# Mutating a minibinder against a YokE-like PH domain-containing protein

The target is a YokE-like PH domain-containing protein from Peptostreptococcus sp. MV1.

Target sequence: MYDQKTLRNLLSSMGVIATPFGVLMNILDVLDSNEIIEFAHRCKIDKKKWLLACTDRRVLLLNEKLFNAKVKSIEFSKISSVETEGLRKIFKGGIKIQYSGGSFECEMSGVYAAKMRDCILGHLRTNDSTINVVVDTTQNTQNTQIGNDPYGEIKKLKELLDLGLVTMEEFDSKKKQLLDL

Starting binder: SKMAEAVMGSLDYFLNELREEHPELLALPAERLLVMHISFYMFNKPDSEPDPTEEQQEEFEKMRLKRIRQ

Co-folded model of the target and the binder:
């Protein structure tokens, strides 16, 4: 269960900084007591400001108005498609969700749209008998724990940077080298 | 160039918001902070300010990649 402070910190960790207090309270009112937000990000629909969230149970779309906020709650079983545009574009991009009650298209950074799509699609496929068919990388995901894992090495390097044991220049140089692998 | 200056000019404001609320996020990789900054800028810019053209976006993304390599 989130409180206002914990929710603000969680949203900020996902890139949603400076969330107004009233928006935080509206989110808390909508969430179930043990519901987990897996990813959330701000977006625009027809120039109006919204928050789109993927939880462990559903997709939520919340209006950023302080008064008469609207909430749309969409169970994963009702979603028929998730489409993205402008993947990896920082400035523009979008995610379109079609469901049994209609559709909506959100403008957001393509980087975040891709993360949102991955979170939602993960829940659409979880109820299928093919969950264990993430084949080409499922055991390879475990393999990154066995052999050299450049992302794991970067994480260790960042810990050294945070502790002041390496400089930012050393961190950036080694990170670039590891990602070329 | 005017677009690039406007985006970079908002950077101090963005970093101050992080320092006040979530200083731990300043330790994130520069690339991630850039995406957060641009998303914050695009979300908060007034409707009267035009969105960047695709050419401007591509130019800025090339500048982003160049910074990562440096």
């Amino acid at each position: 269960m989130y409180d206002q402070k914990t929710l603000r910190n969680l949203l900020s960790s996902m890139g949603v900084i400076a969330t107004p207090f009233g928006v935080l309270m509206n989110i808390l009112d909508v969430l179930d007591s043990n519901e987990i937000i897996e990813f959330a990000h701000r977006c625009k629909i027809d120039k109006k400001k919204w928050l789109l969230a993927c939880t462990d149970r559903r997709v939520l779309l919340l209006n950023e108005k302080l008064f008469n906020a609207k909430v749309k709650s969409i169970e994963f079983s009702k979603i028929s498609s998730v489409e993205t545009e402008g993947l990896r574009k920082i400035f523009k991009g979008g995610i379109k969700i079609q469901y049994s009650g209609g559709s909506f298209e959100c403008e957001m950074s393509g980087v975040y749209a891709a993360k949102m799509r991955d979170c939602i699609l993960g829940h659409l496929r979880t109820n299928d008998s093919t969950i264990n068919v993430v084949v080409d990388t499922t055991q390879n995901t475990q393999n990154t724990q066995i052999g050299n894992d450049p992302y794991g090495e970067i994480k260790k390097l960042k810990e050294l940077l945070d502790l002041g044991l390496v400089t930012m220049e050393e961190f950036d140089s080694k990170k670039k080298q590891l990602l070329d692998l | 160039s005017k677009m690039a200056e406007a985006v970079m000019g908002s950077l101090d404001y963005f970093l101050n918001e992080l320092r006040e609320e979530h200083p731990e996020l300043l330790a994130l990789p520069a690339e991630r902070l850039l995406v957060m900054h641009i998303s914050f800028y695009m979300f908060n810019k007034p409707d009267s300010e035009p969105d960047p053209t695709e050419e401007q976006q591509e130019e800025f993304e090339k500048m982003r990649l160049k910074r990562i390599r440096q």

All structures here are computed rather than measured, so read every effect on binding as a prediction.

## R32M

The starting binder is our first reference. Its Arg32, in helix 3, hydrogen-bonds to the backbone of target Ser13 and sits near the like-charged target Lys115. What R32M is predicted to do to binding is reduce it sharply, so Arg32 stays.

The candidate has no reliable pose to inspect. One possibility is that this spot suits a polar side chain better than a greasy one.

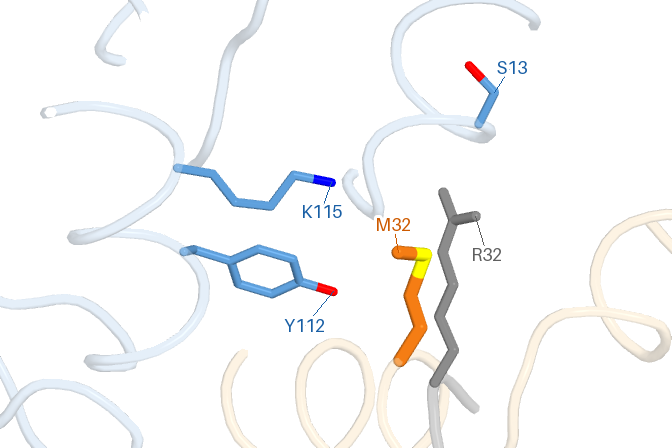
R32M overlaid on the earlier pose near target Ser13, Tyr112 and Lys115, with the old side chain gray, the new one orange and target residues blue. The close-ups each come from a single predicted structure, whose polar contacts are dashed; only those that persist from model to model count as bonds in the text.

## E61I

Binder Glu61, in helix 4, hydrogen-bonds to the backbone of target Ile90. The model estimates that E61I boosts binding, and this candidate becomes the reference.

Ile61 rests against target Phe91, the pose shifts, and binder Lys45 gains a backbone hydrogen bond to target Lys44. Hydrophobic packing on the aromatic ring is probably worth more than the old polar contact.

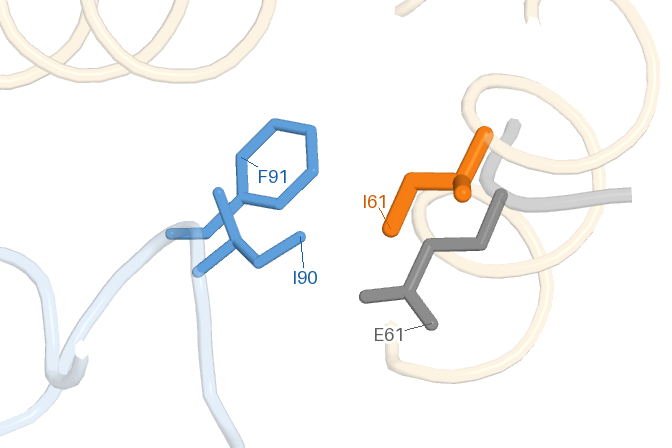
E61I beside target Ile90 and Phe91, with the old binder overlaid on the new pose.

## D47N

Asp47, in a binder loop, lies against target Lys47. With D47N, predicted binding stays about where it is, and the reference is unchanged.

Asn47 keeps that contact and hydrogen-bonds to target Lys44 and the Lys47 backbone. The pose also shifts, and binder Arg32 loses its bond to target Ser13, so gains and losses may cancel.

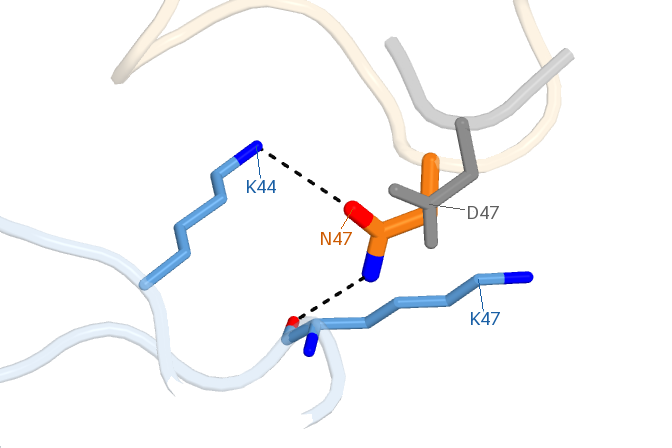
D47N beside target Lys44 and Lys47.

## A30M, S39Y and N44Q

In binder helix 3, Ala30 has no steady target contact, Ser39 sits against target Tyr112, and Asn44 grazes target Lys49. Carrying A30M, S39Y and N44Q, the binder forms a modelled interaction far weaker than the reference's, so all three are dropped.

No convincing pose emerges. Tyrosine may be too bulky for the space serine occupies, but its effect is not isolated.

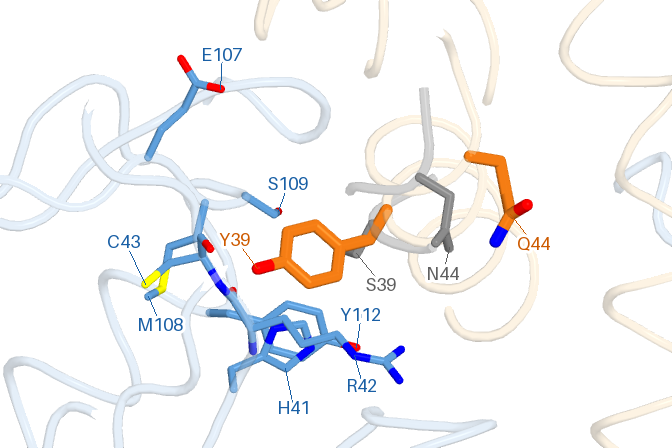
S39Y and N44Q overlaid on the earlier pose, near target residues including Arg42, Cys43 and Tyr112.

## M36E, Q57M and R64Y

Binder Met36, in helix 3, touches target Gly15 and Ile17. In helix 4, Gln57 touches target Phe91, while Arg64 now has no steady partner. With M36E, Q57M and R64Y, predicted binding weakens greatly, and the reference stands.

The binder cannot be placed with confidence. Putting a charge against hydrophobic target Ile17 is a plausible cause, though either other mutation could contribute.

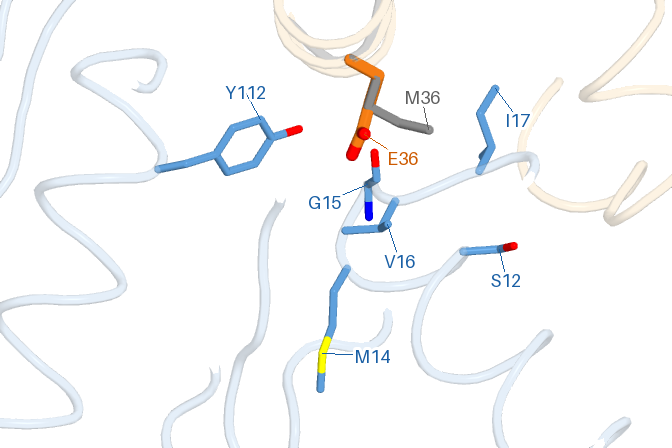
M36E overlaid on the earlier pose, near target residues including Gly15, Ile17 and Tyr112.

## A30E, P52I and Q57Y

Binder Ala30 makes no steady contact, while loop residue Pro52 and helix 4 residue Gln57 both lean on target Phe91. When A30E, P52I and Q57Y are applied, contact with the target is expected to weaken severely, so none is kept.

The resulting pose is uncertain. Replacing a rigid proline and enlarging another neighbour of target Phe91 may spoil the fit around that ring.

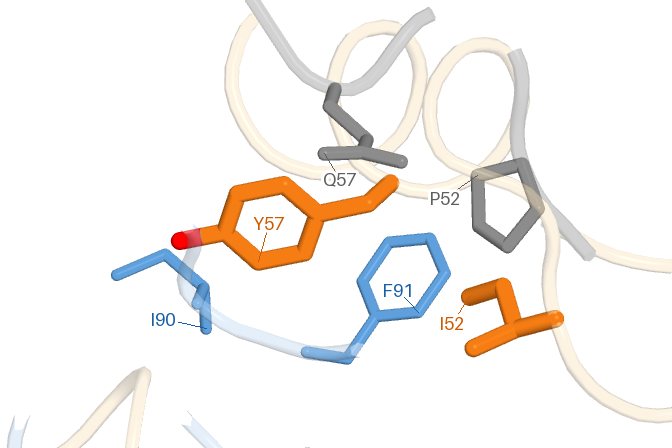
Q57Y and P52I beside target Ile90 and Phe91.

## L18G

Leu18, in binder helix 1, packs against target Ile17. The computed effect of L18G on binding is a large reduction, and Leu18 stays.

No dependable pose remains. Glycine removes the hydrophobic side chain and tends to destabilize helices, so both the contact and the binder's fold may suffer.

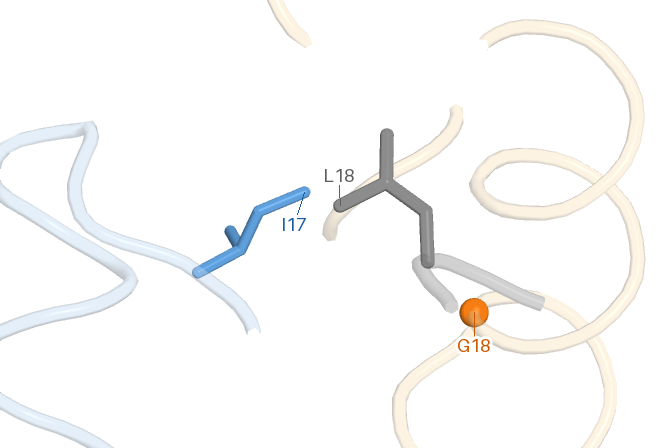
L18G overlaid on the earlier pose beside target Ile17.

## H37M, D51W and P52Y

Binder His37, in helix 3, has no steady partner on the target. In the following loop, Asp51 forms a salt bridge with target Lys92, and Pro52 touches target Phe91. The model estimates that H37M, D51W and P52Y greatly diminish binding, so they are set aside.

The candidate finds no clear docking position. Tryptophan cannot make the salt bridge, and two adjacent aromatics may crowd the loop, but no single mutation can be blamed.

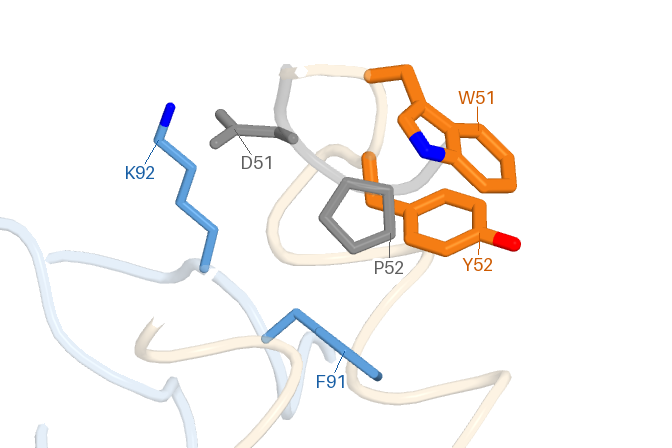
D51W and P52Y overlaid on the earlier pose near target Phe91 and Lys92.

## N16D, R64I and K66E

Binder Asn16 lies in helix 1, and Arg64 and Lys66 in helix 4. None contacts the target steadily. What happens to predicted binding with N16D, R64I and K66E is that it goes up substantially. This candidate, which retains E61I, becomes the reference.

The new residues make no steady contacts either, although the pose shifts and binder Leu25 gains contact with target Ser13. That hardly explains so large a gain. A more negative binder may suit this lysine- and arginine-rich site, but the credit belongs to the set.

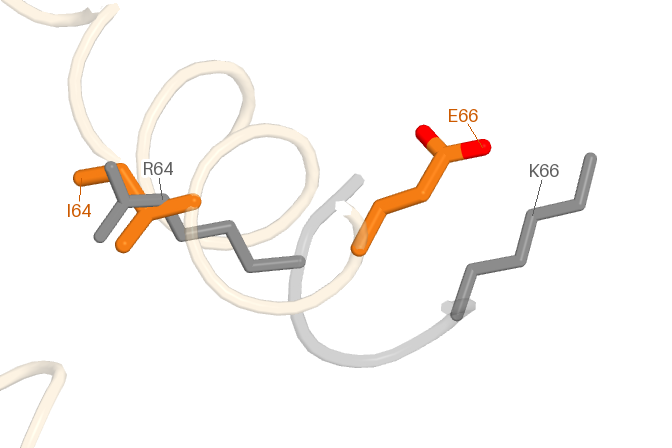
R64I and K66E, with the old binder overlaid on the new pose and no target residue close enough to draw.

## R32H

Binder Arg32 still bonds to the target's Ser13 backbone, near target Lys115. Carrying R32H, the binder forms a predicted interaction that roughly matches the reference's, and the mutation is not adopted.

His32 makes no steady contact, so the hydrogen bond looks dispensable here. Less charge repulsion may offset its loss. Histidine is more polar than methionine, which could explain their different outcomes, but the two are also tested in different backgrounds.

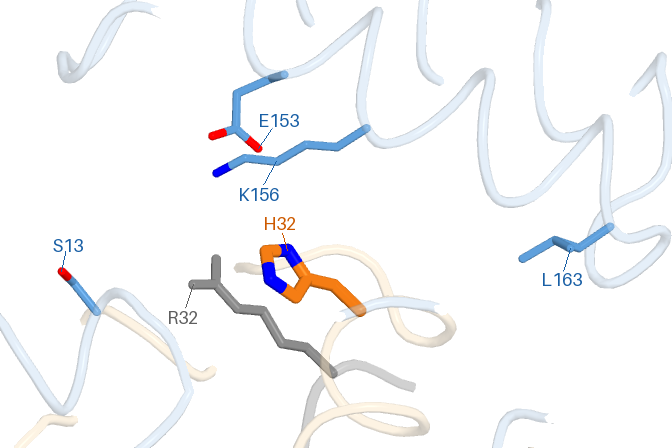
R32H with target Ser13, Glu153, Lys156 and Leu163.

## K45R

Binder loop residue Lys45 makes a backbone hydrogen bond to target Lys44. With K45R, modelled binding holds steady, and Lys45 stays.

Arg45 lacks that bond and approaches the like-charged target Lys92, while binder Asp51 gains packing against the same lysine. These changes may balance out.

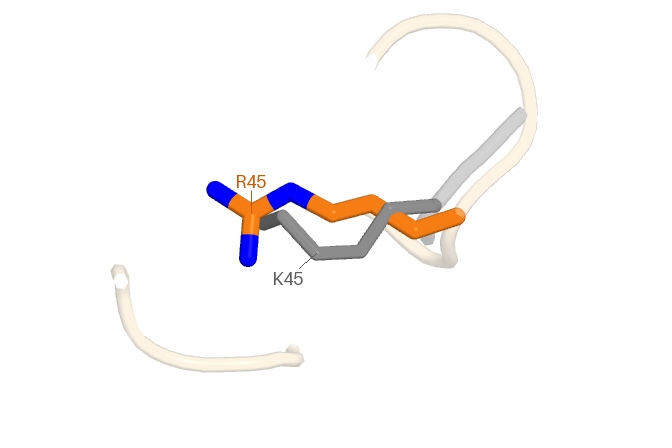
K45R, with no target residue close enough to draw.

## E21K

Glu21, in binder helix 1, forms a salt bridge with target Arg8. When E21K is applied, binding is expected to persist largely unchanged, so the reference stands.

Lys21 has no steady target contact. Tolerance of a charge reversal suggests that the bridge contributes little, as is common for exposed ion pairs.

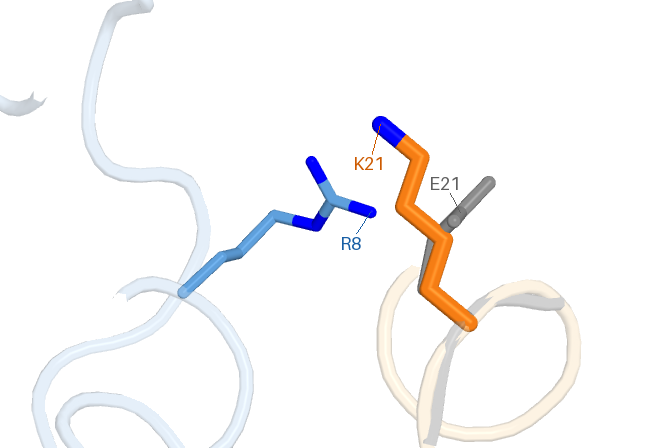
E21K beside target Arg8.

## P29A, E31L and Q57Y

Binder Pro29, in a loop, and Glu31, in helix 3, lack steady target contacts, whereas Gln57 touches target Phe91. What P29A, E31L and Q57Y do to predicted binding is cut it sharply, and they are discarded.

There is no trustworthy pose. Both candidates containing Q57Y fare badly, which casts suspicion on a bulky ring there, although it is never tested alone.

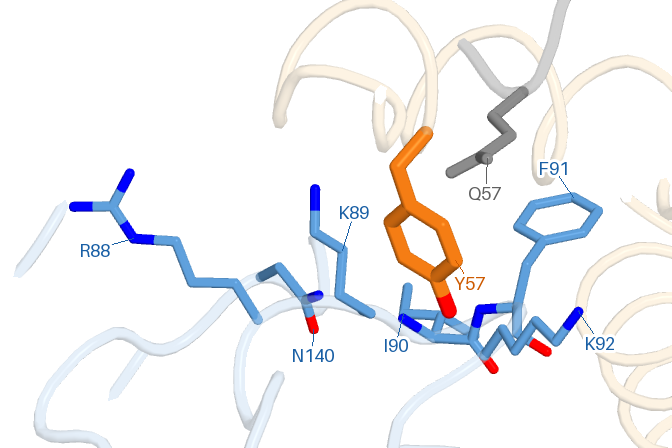
Q57Y overlaid on the earlier pose, near target residues including Ile90, Phe91 and Lys92.

## E21Q

E21Q replaces binder Glu21, the partner of target Arg8, with a neutral residue of similar size. The model estimates essentially no change in binding, and Glu21 stays.

Gln21 holds no steady contact, again suggesting that the salt bridge is optional.

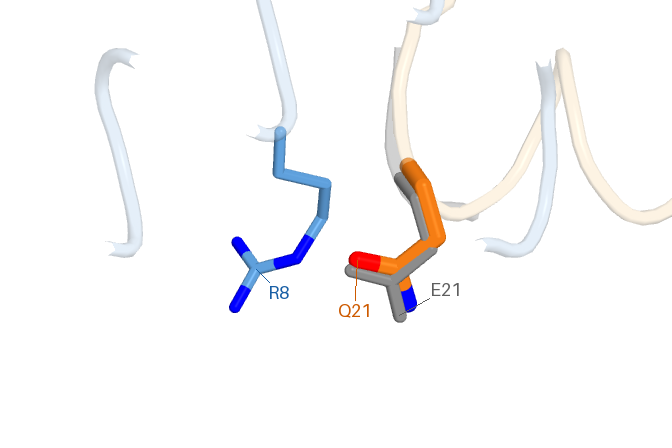
E21Q beside target Arg8.

## E17Y, H22D and Q57E

Binder Glu17, in helix 1, touches target Ile17 and Ala18. Binder loop residue His22 touches target Asn9 and hydrogen-bonds to target Ser12, while binder Gln57 meets target Phe91. With E17Y, H22D and Q57E, computed binding stays put, and so does the reference.

Tyr17 keeps the packing and adds hydrogen bonds to target Arg8 and the Ala18 backbone. Asp22 forms a salt bridge with target Arg8 and still bonds to Ser12, and Glu57 remains against target Phe91. Losing the histidine's packing and binder Leu25's contact with target Ser13 may offset the added bonds.

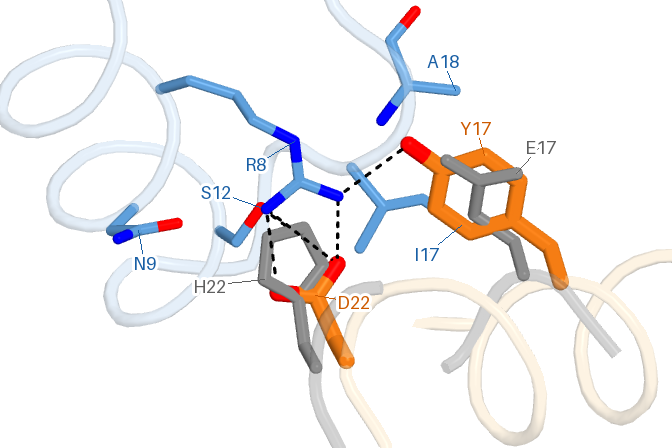
H22D and E17Y with target Arg8, Asn9, Ser12, Ile17 and Ala18.

## E21N

E21N puts a shorter, neutral side chain where binder Glu21 pairs with target Arg8. Carrying it, the binder forms a modelled interaction about equal to the reference's, so it is not kept.

Asn21 makes no steady contact. All three substitutions point to a permissive position.

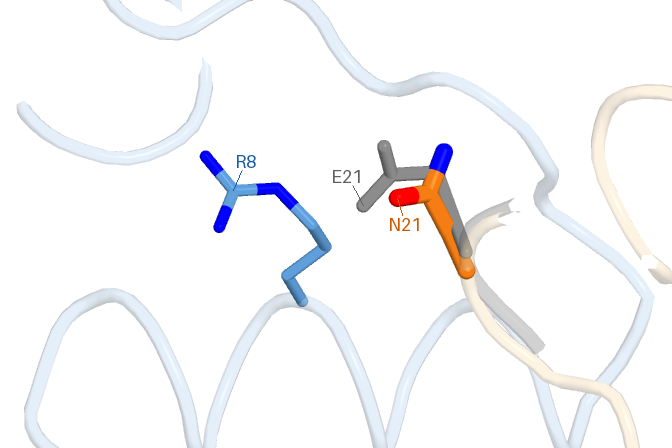
E21N beside target Arg8.

## F40M

Phe40, in binder helix 3, only brushes target Ile17 and Arg42. With F40M, predicted binding holds about level, and Phe40 stays.

Met40 has no lasting target contact, and there is probably little interface to lose here.

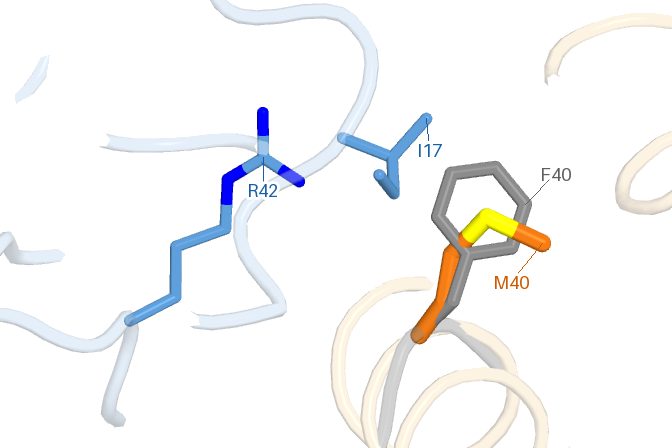
F40M near target Ile17 and Arg42.

## D47P

In the current reference, binder Asp47 forms a salt bridge with target Lys44 and lies against target Lys47. When D47P is applied, binding is expected to remain much the same, and the mutation is not carried forward.

Pro47 keeps the packing without the bridge. As with asparagine, the charge appears unnecessary.

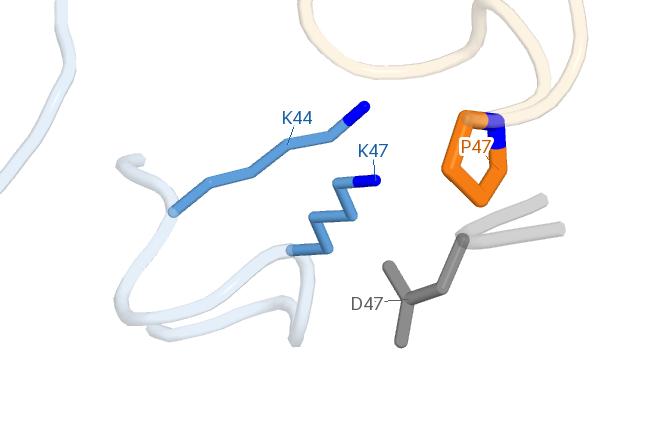
D47P beside target Lys44 and Lys47.

## The resulting design and what the target wants

The best design carries N16D, E61I, R64I and K66E. It has a confidently modelled interface and is predicted to bind far better than the start.

Final binder: SKMAEAVMGSLDYFLDELREEHPELLALPAERLLVMHISFYMFNKPDSEPDPTEEQQEEFIKMILERIRQ

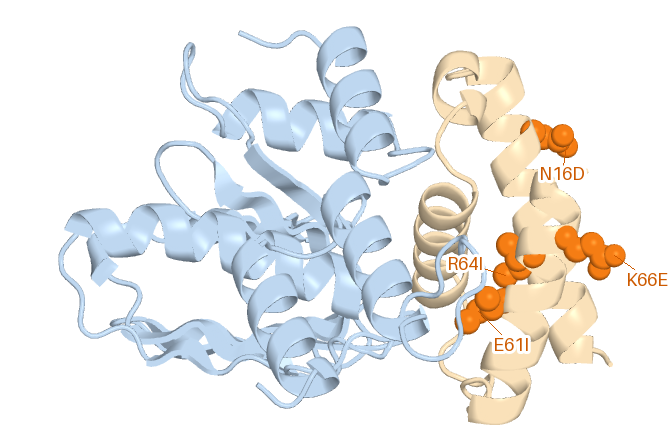
The final complex, with the target pale blue, the binder pale orange and side chains that differ from the start as orange spheres.

The predictions favor hydrophobic packing around target Ile90 and Phe91. Binder Ile38, Met42, Pro52, Gln57, Phe60 and Ile61 surround the ring, and E61I is the only single mutation that improves predicted binding. On the other side of the interface, binder Phe14 covers target Ile17 and binder Met36 meets target Gly15. Keep binder Leu18 too, even though it has no steady target contact in the final pose.

Binder Val35 and the small Ser39 fit against target Tyr112, while Met42, Phe43 and Lys45 make backbone hydrogen bonds to target Lys44. Most of these are not tested individually. The predictions also favor keeping N16D, R64I and K66E together, and they accept arginine or histidine at binder position 32. The salt bridges from positions 21 and 47 look optional, and extra hydrogen bonds bring no clear gain in the D47N and E17Y-containing candidates.

The models argue against glycine at binder position 18 and methionine at 32. More tentatively, since these come only in combinations, avoid a charge at 36 and large aromatics at 39, 51, 52 or 57.